# Designing a minibinder against a YbjN domain protein

The target was a YbjN domain-containing protein from a Candidatus Methanomethylophilaceae archaeon.

Target sequence: MFGIKKDNKKSVADKEMIVGLIKKFLDECDVHYGYDDSEKIFRAVFKGDDLPIRTLMKVTEVSVQFVCLLDMQADSGKYRDVCWRLNDINRTLSFGAFYLDPNDGFVSFEYGLIYADSNISSSTLRSTLALVIETVDQHDGELKKIAEPSERNLNPMFG

Starting binder sequence: MSADFEQDEEDDSVNPDDSLDEFLEGWGERFLASVDARGVSPEERARKLRAAAGYIDRRLARLRA

The two are predicted to dock like this:
Amino acid sequence: MFGIKKDNKKSVADKEMIVGLIKKFLDECDVHYGYDDSEKIFRAVFKGDDLPIRTLMKVTEVSVQFVCLLDMQADSGKYRDVCWRLNDINRTLSFGAFYLDPNDGFVSFEYGLIYADSNISSSTLRSTLALVIETVDQHDGELKKIAEPSERNLNPMFG
Amino acid sequence: MSADFEQDEEDDSVNPDDSLDEFLEGWGERFLASVDARGVSPEERARKLRAAAGYIDRRLARLRA
């Protein structure tokens, strides 16, 4: 179906070049990160206003895939509310999307940055990472509240 | 000298010697610690542990595909 593939030597060289660009970019930004060479995945945790933002960047043959794992899980009775809000948020995004996994209720933010020409500028990496982090940070607190089990009714002493 | 990408040094679990699996396990453990603080039942905790493990496996599988 899509077994679109480049020459293996060119593809390996392209990935290594992109990995090098990301390392240089992260080093220039003084970001603490880990890197798994066998998977070509960078990992880092960024500070958010509400929750830490656990971020993966995988270099594939044609893209850098950004994945943020939100520190939240939707209660089983809240899937519809969370999914409705995710759709409403996603409609406003210029790039990327939040996804709820129906198997377990966890939420991620995902975006693929294409590099088919093996040319990603440091400015593009900076703008992309900043926007990914800002987008997650902007919504994770609200989403986590929606995802939690419903609170009990008002305390009987209320009134 | 402030970078655009702030990181909490005390909450920085990224260690160059740690594996990708250990990093993802750290996410799951942080989530479970939050669940434990709310005092959920043992049955609910076990279910959440299985859910977190399954989610991690599916995310890794997507990234590897």

All structures and binding changes described here were computed, not measured in the lab.

## L20Y and R58V

We begin with a double mutant. In the binder's first helix, Leu20 lay against the target's Asp36 and Ile41. In its second, Arg58 formed salt bridges with target Asp101 and Asp104 and touched Asn103.

The mutant was predicted to bind much more weakly, and it could not be placed reliably on the target. A bulkier residue at 20 or the lost charge at 58 might have been responsible. The starting design remained the parent.

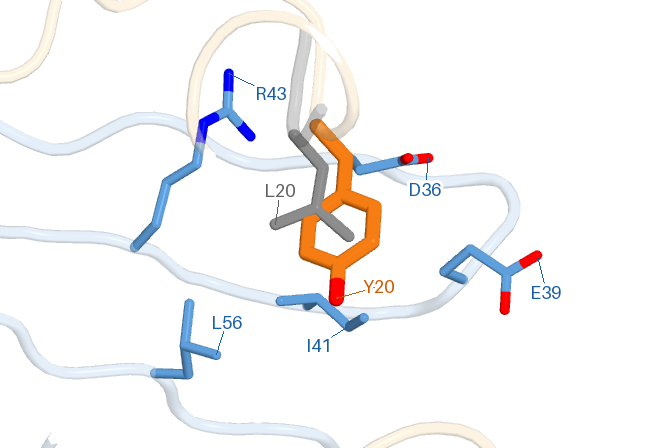
L20Y near target Asp36, Ile41 and Arg43, with the old side chain gray, the new one orange and target residues blue. Dashes in these pictures mark polar contacts in a single prediction; the description keeps to bonds found in a majority of the models.

## L20H

Next, binder Leu20 alone became histidine, at the same site beside target Asp36 and Ile41.

This was predicted to be severely damaging, again without a trustworthy bound structure. A flat, polar ring is probably a poor substitute for leucine against isoleucine. The parent was kept.

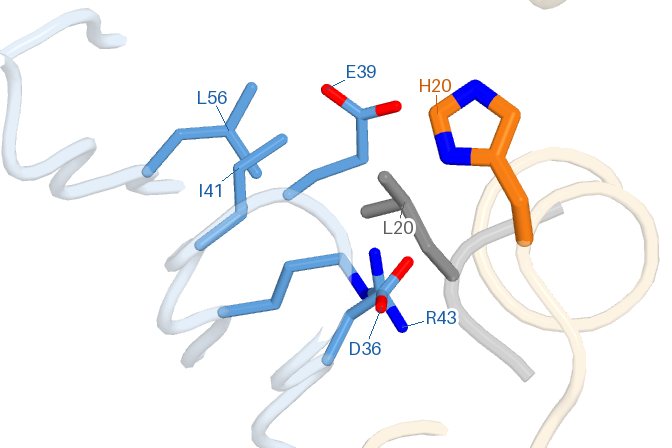
L20H with target Asp36, Ile41 and Arg43.

## L24V and A52M

Binder Leu24 only grazed the target's Leu56 and Leu69, while binder Ala52 rested on target Phe106.

The pair was predicted to be tolerated, with no clear gain, and was not carried forward. Val24 made no consistent contact, and Met52 still met Phe106. The longer side chain found no new partner, which may be why it added little.

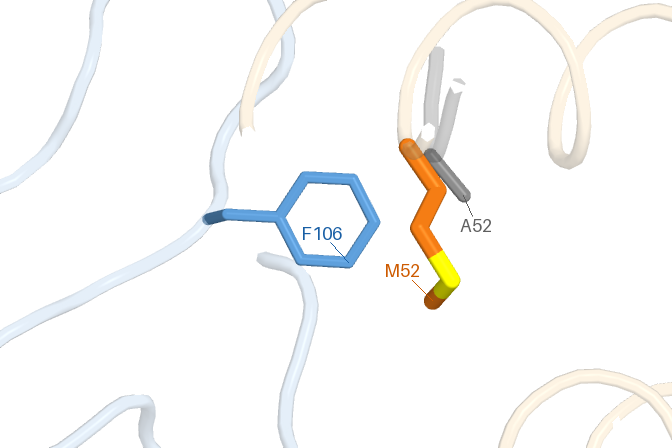
A52M beside target Phe106.

## D4I and V14F

Now look at the binder's long N-terminal loop. Its Asp4 formed a salt bridge with target Arg126, and its Val14 lay over target Tyr33, Ala44 and Val45.

This mutant was predicted to bind more tightly and became the parent. Ile4 had no lasting contact, but Phe14 kept valine's partners and also reached target His32 and Arg43. Broader coverage by an aromatic ring is a plausible explanation, although the two replacements were not separated.

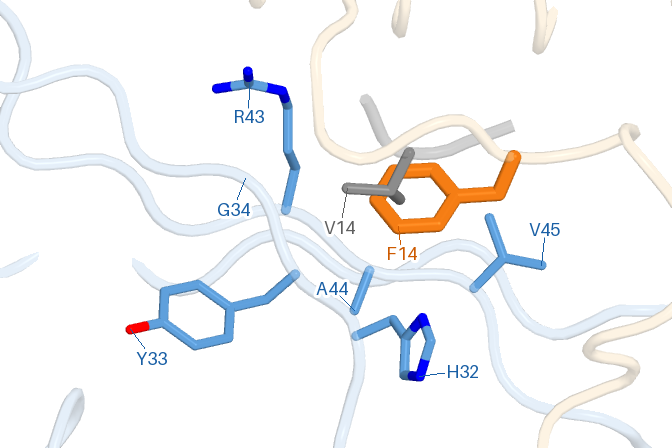
V14F among target His32, Tyr33, Arg43, Ala44 and Val45.

## R58Q

Here binder Arg58, paired with the target's Asp101 and Asp104, became glutamine.

The prediction was for far worse binding, with no dependable placement of the binder, so the parent stayed. Glutamine can form hydrogen bonds, but it is shorter and neutral. This acidic patch apparently needed arginine's charge, reach or both, which could also account for the result with R58V.

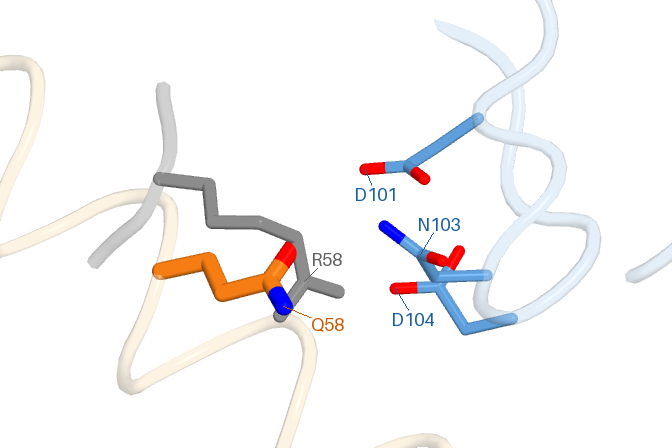
R58Q with target Asp101, Asn103 and Asp104.

## R62N

One helical turn along, binder Arg62 made a salt bridge with target Glu110.

Replacing it with asparagine was predicted to be tolerated, leaving the parent in place. Asn62 did not engage the target, so the bridge seemed dispensable, perhaps because binder Arg59 also paired with Glu110. Notice how differently two nearby arginines behaved.

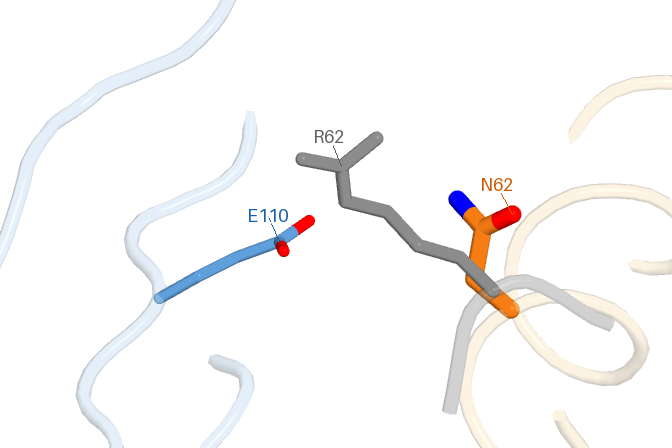
R62N and target Glu110.

## S34D

Ser34, in the binder's first helix, made only faint contact with target Lys144.

Aspartate here was predicted to be advantageous, and the mutant took over as parent. Asp34 formed a salt bridge with Lys144, so a marginal contact had become a complementary charge pair. That was the likely source of the gain, though contacts also shifted elsewhere.

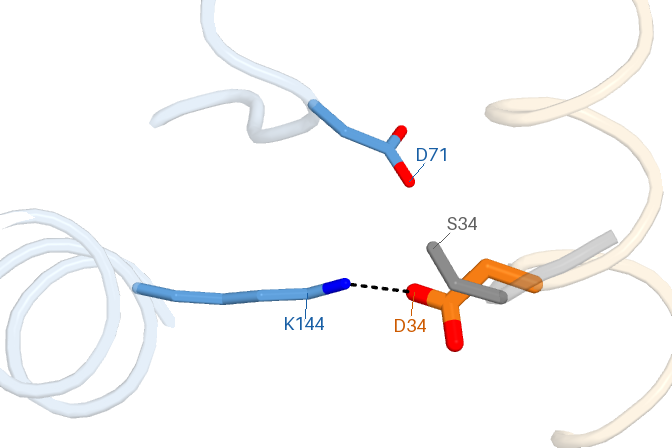
S34D with target Asp71 and Lys144.

## G54R and R62E

Both replacements lay in the binder's second helix. Gly54 had no regular partner on the target, and Arg62 still paired with target Glu110.

The mutant was predicted to bind better, and both replacements were carried forward. Yet neither new side chain held a contact with the target, so the interface did not explain the result. Replacing a flexible glycine may have steadied the helix, but that remains conjecture.

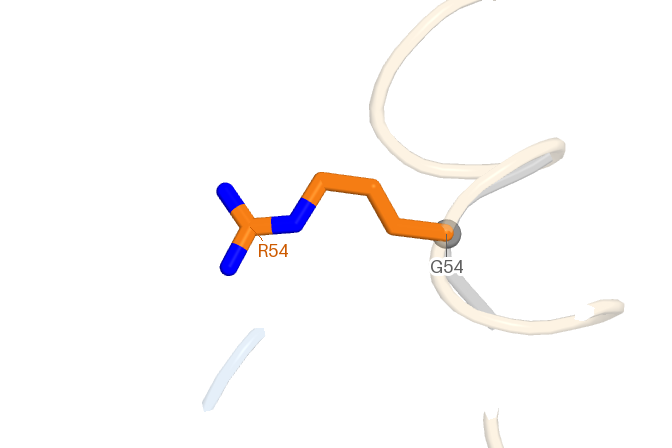
G54R, with no target residue close enough to be drawn.

## R30S

In this parent, binder Arg30 touched target Pro52 and formed a salt bridge with Asp71, but also sat near the positive charge of target Arg54.

Serine was predicted to leave binding about the same and was not adopted. It hydrogen-bonded to Asp71. Losing an attraction and a repulsion together may have roughly balanced out.

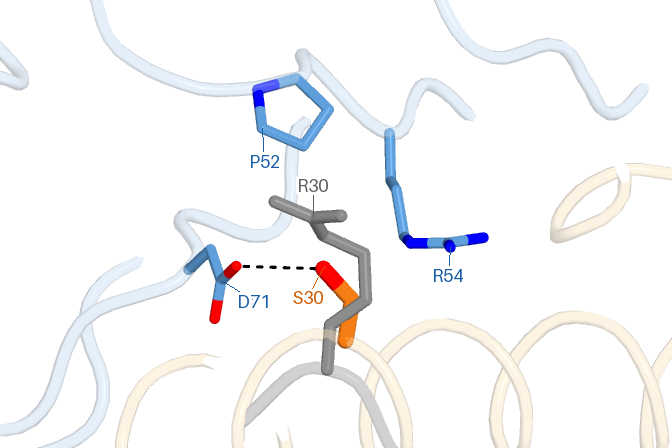
R30S with target Pro52, Arg54 and Asp71.

## L20F

We return to binder Leu20, which now nestled against target Ile41 and Arg43.

With phenylalanine, the binder was predicted to bind far more weakly, and the parent was retained. Phe20 touched target Ile41 and Leu56, while binder Phe23 lost target Ala44 and binder Trp27 lost its hydrogen bond to the backbone of target Leu70. Hydrophobicity alone was evidently insufficient. Histidine, tyrosine and phenylalanine all carry rigid rings, which may disturb how this helix sits.

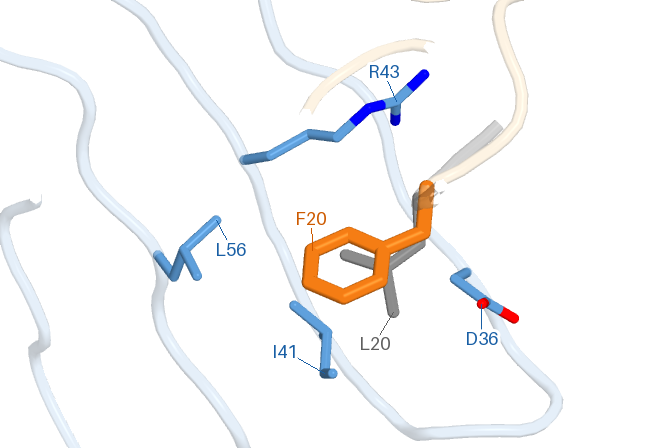
L20F with target Ile41, Arg43 and Leu56.

## F5L and W27Y

Binder Phe5 occupied a largely hydrophobic site formed by target Phe25, Cys29, Phe46, Arg126, Leu129, Ala130 and Ile133. Binder Trp27 lay against target Arg54, Leu69 and Phe106 and hydrogen-bonded to the Leu70 backbone.

Together, the replacements were predicted to be highly damaging and were dropped. Tyr27 preserved tryptophan's contacts, whereas Leu5 reached only Cys29, Phe46 and Leu129. An underfilled site at position 5 is the natural suspect, but neither change was tried alone.

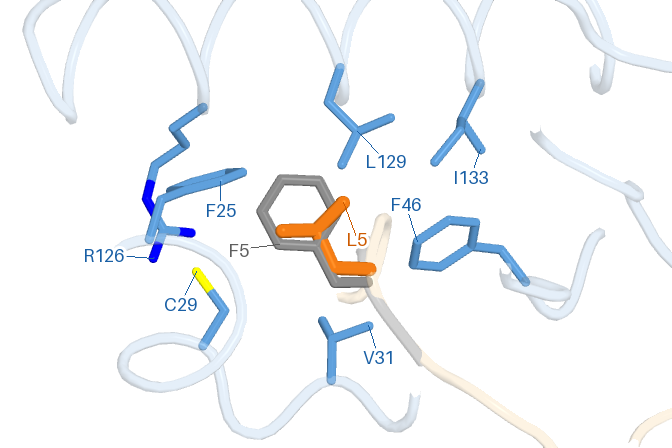
F5L among target Phe25, Cys29, Phe46, Leu129 and Ile133.

## I4K

Next door, binder Ile4 had come to rest against target Ala130.

The lysine mutant was predicted to bind about as well as the parent, which it did not displace. Lys4 made no persistent contact, suggesting that isoleucine's contact had mattered little.

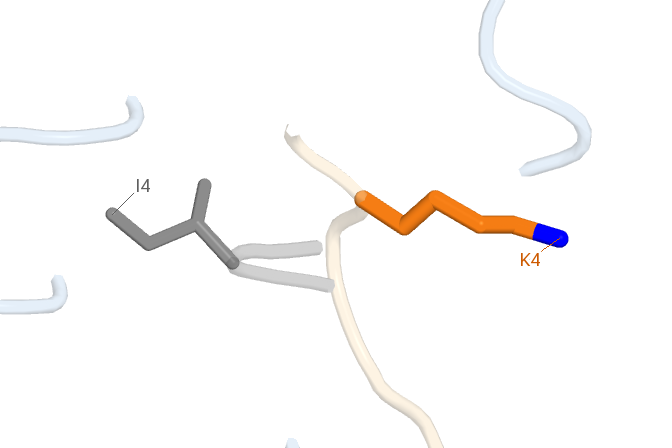
I4K, with the old binder laid onto the new pose and no target residue near enough to draw.

## P16V

Binder Pro16 engaged the target through a backbone hydrogen bond to Arg43.

Valine was predicted to be tolerated, without improving on the parent, and was set aside. It kept that bond and touched target His32, Tyr33 and Ala44. Meanwhile, binder Phe14 moved off His32 and Tyr33 toward target Phe46 and Lys47. The loop seems to have traded one set of contacts for another.

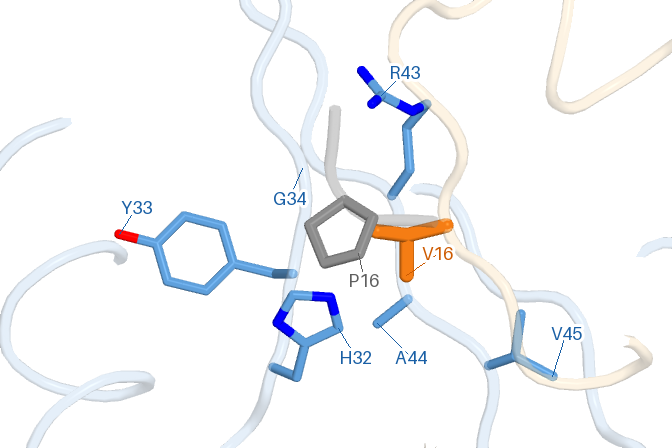
P16V near target His32, Tyr33, Arg43 and Ala44, with the old binder laid onto the new pose.

## Q7S and R38M

Binder Gln7 lay against target Val31, His32 and Phe46 and hydrogen-bonded to the backbones of His32 and Val45. Binder Arg38 had no fixed partner on the target.

Predicted binding was essentially unchanged, so the parent stood. Ser7 merely brushed the surface, and Met38 did not engage it. However, binder Asp8 gained a backbone hydrogen bond with target Val45, which may have compensated.

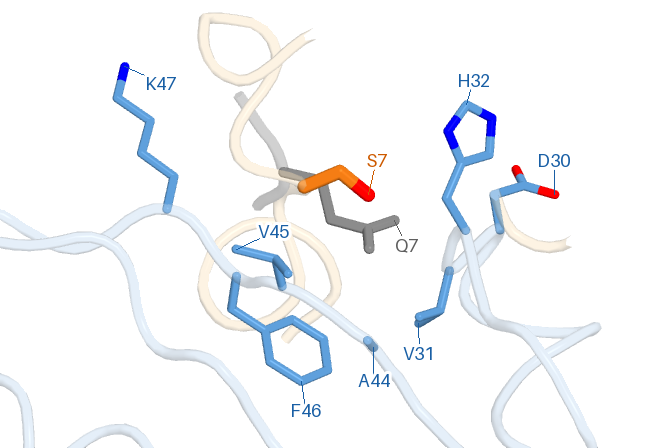
Q7S with target Val31, His32, Val45 and Phe46.

## P16L and Y55F

Binder Pro16 had its backbone bond to target Arg43, and binder Tyr55 sat against target Leu69, Asp101 and Phe106.

This mutant was predicted to bind much worse and was discarded. Leu16 lost the backbone bond, and binder Leu20 also lost contact with Arg43. Phe55 kept Leu69 and Phe106 but met target Asp104 instead of Asp101. Either a displaced loop or the missing hydroxyl could have been costly. The tolerance of valine at 16 did not clear leucine of suspicion.

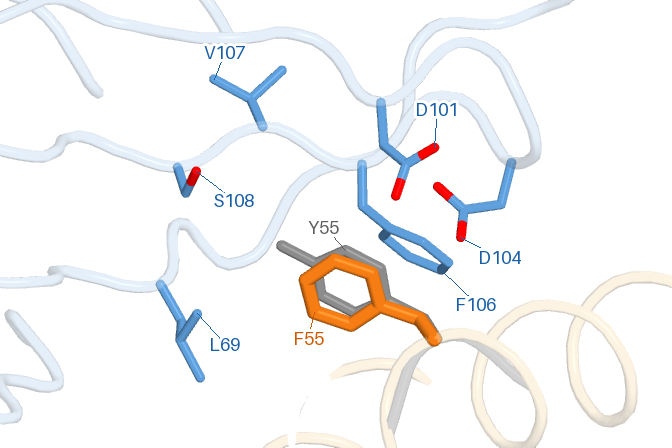
Y55F with target Leu69, Asp101, Asp104 and Phe106.

## Q7S and A61V

Binder Gln7, with its hydrogen bonds to the target's His32 and Val45 backbones, again became serine. The accompanying replacement was at binder Ala61, which had no consistent target contact.

The combination was predicted to be tolerated, but no better, and the parent remained. Ser7 made only glancing contacts, and Val61 found no partner. Once more, binder Asp8 bonded to the backbone of target Val45, suggesting that the loop had another way to attach.

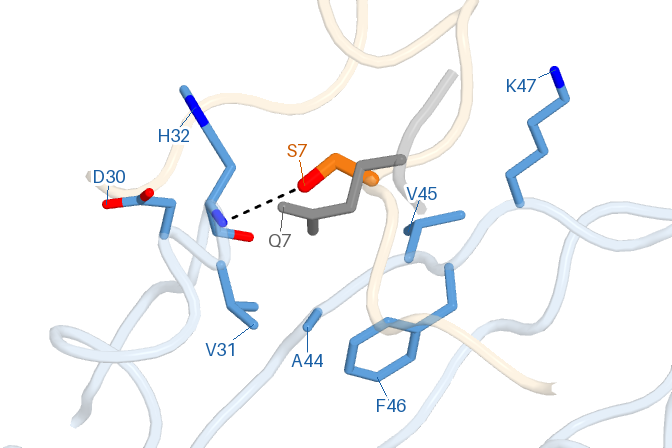
Q7S beside target Val31, His32, Val45 and Phe46.

## The resulting design

The best design carried D4I, V14F, S34D, G54R and R62E. It was predicted to bind far more tightly than the starting binder, with a confidently modelled interface.

Final binder sequence: MSAIFEQDEEDDSFNPDDSLDEFLEGWGERFLADVDARGVSPEERARKLRAAARYIDRRLAELRA

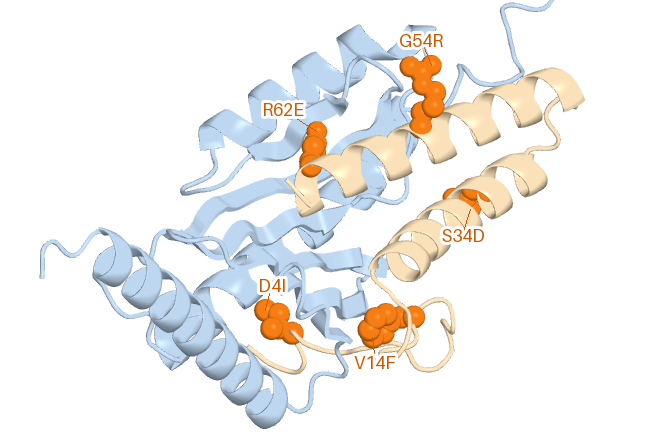
The final complex, with the target pale blue, the binder pale orange and side chains differing from the start as orange spheres.

## What this target wants from a binder

So what should you take away? The predictions favored leucine at binder position 20, against target Ile41, and arginine at 58, between target Asp101 and Asp104. An acidic residue at 34 added a useful partner for target Lys144.

They also favored an aromatic framework in the binder: Phe5 in the hydrophobic site around target Phe25 and Phe46, Phe14 over target Tyr33 and Val45, and Trp27 and Tyr55 against target Leu69 and Phe106. That evidence came from paired replacements, so the individual contributions remained uncertain. Binder Phe23 and Phe31 contributed contacts but were never varied.

Binder positions 4, 7, 30 and 62 appeared forgiving. The predictions argued against rings at 20, neutral residues at 58, and the combinations F5L with W27Y and P16L with Y55F.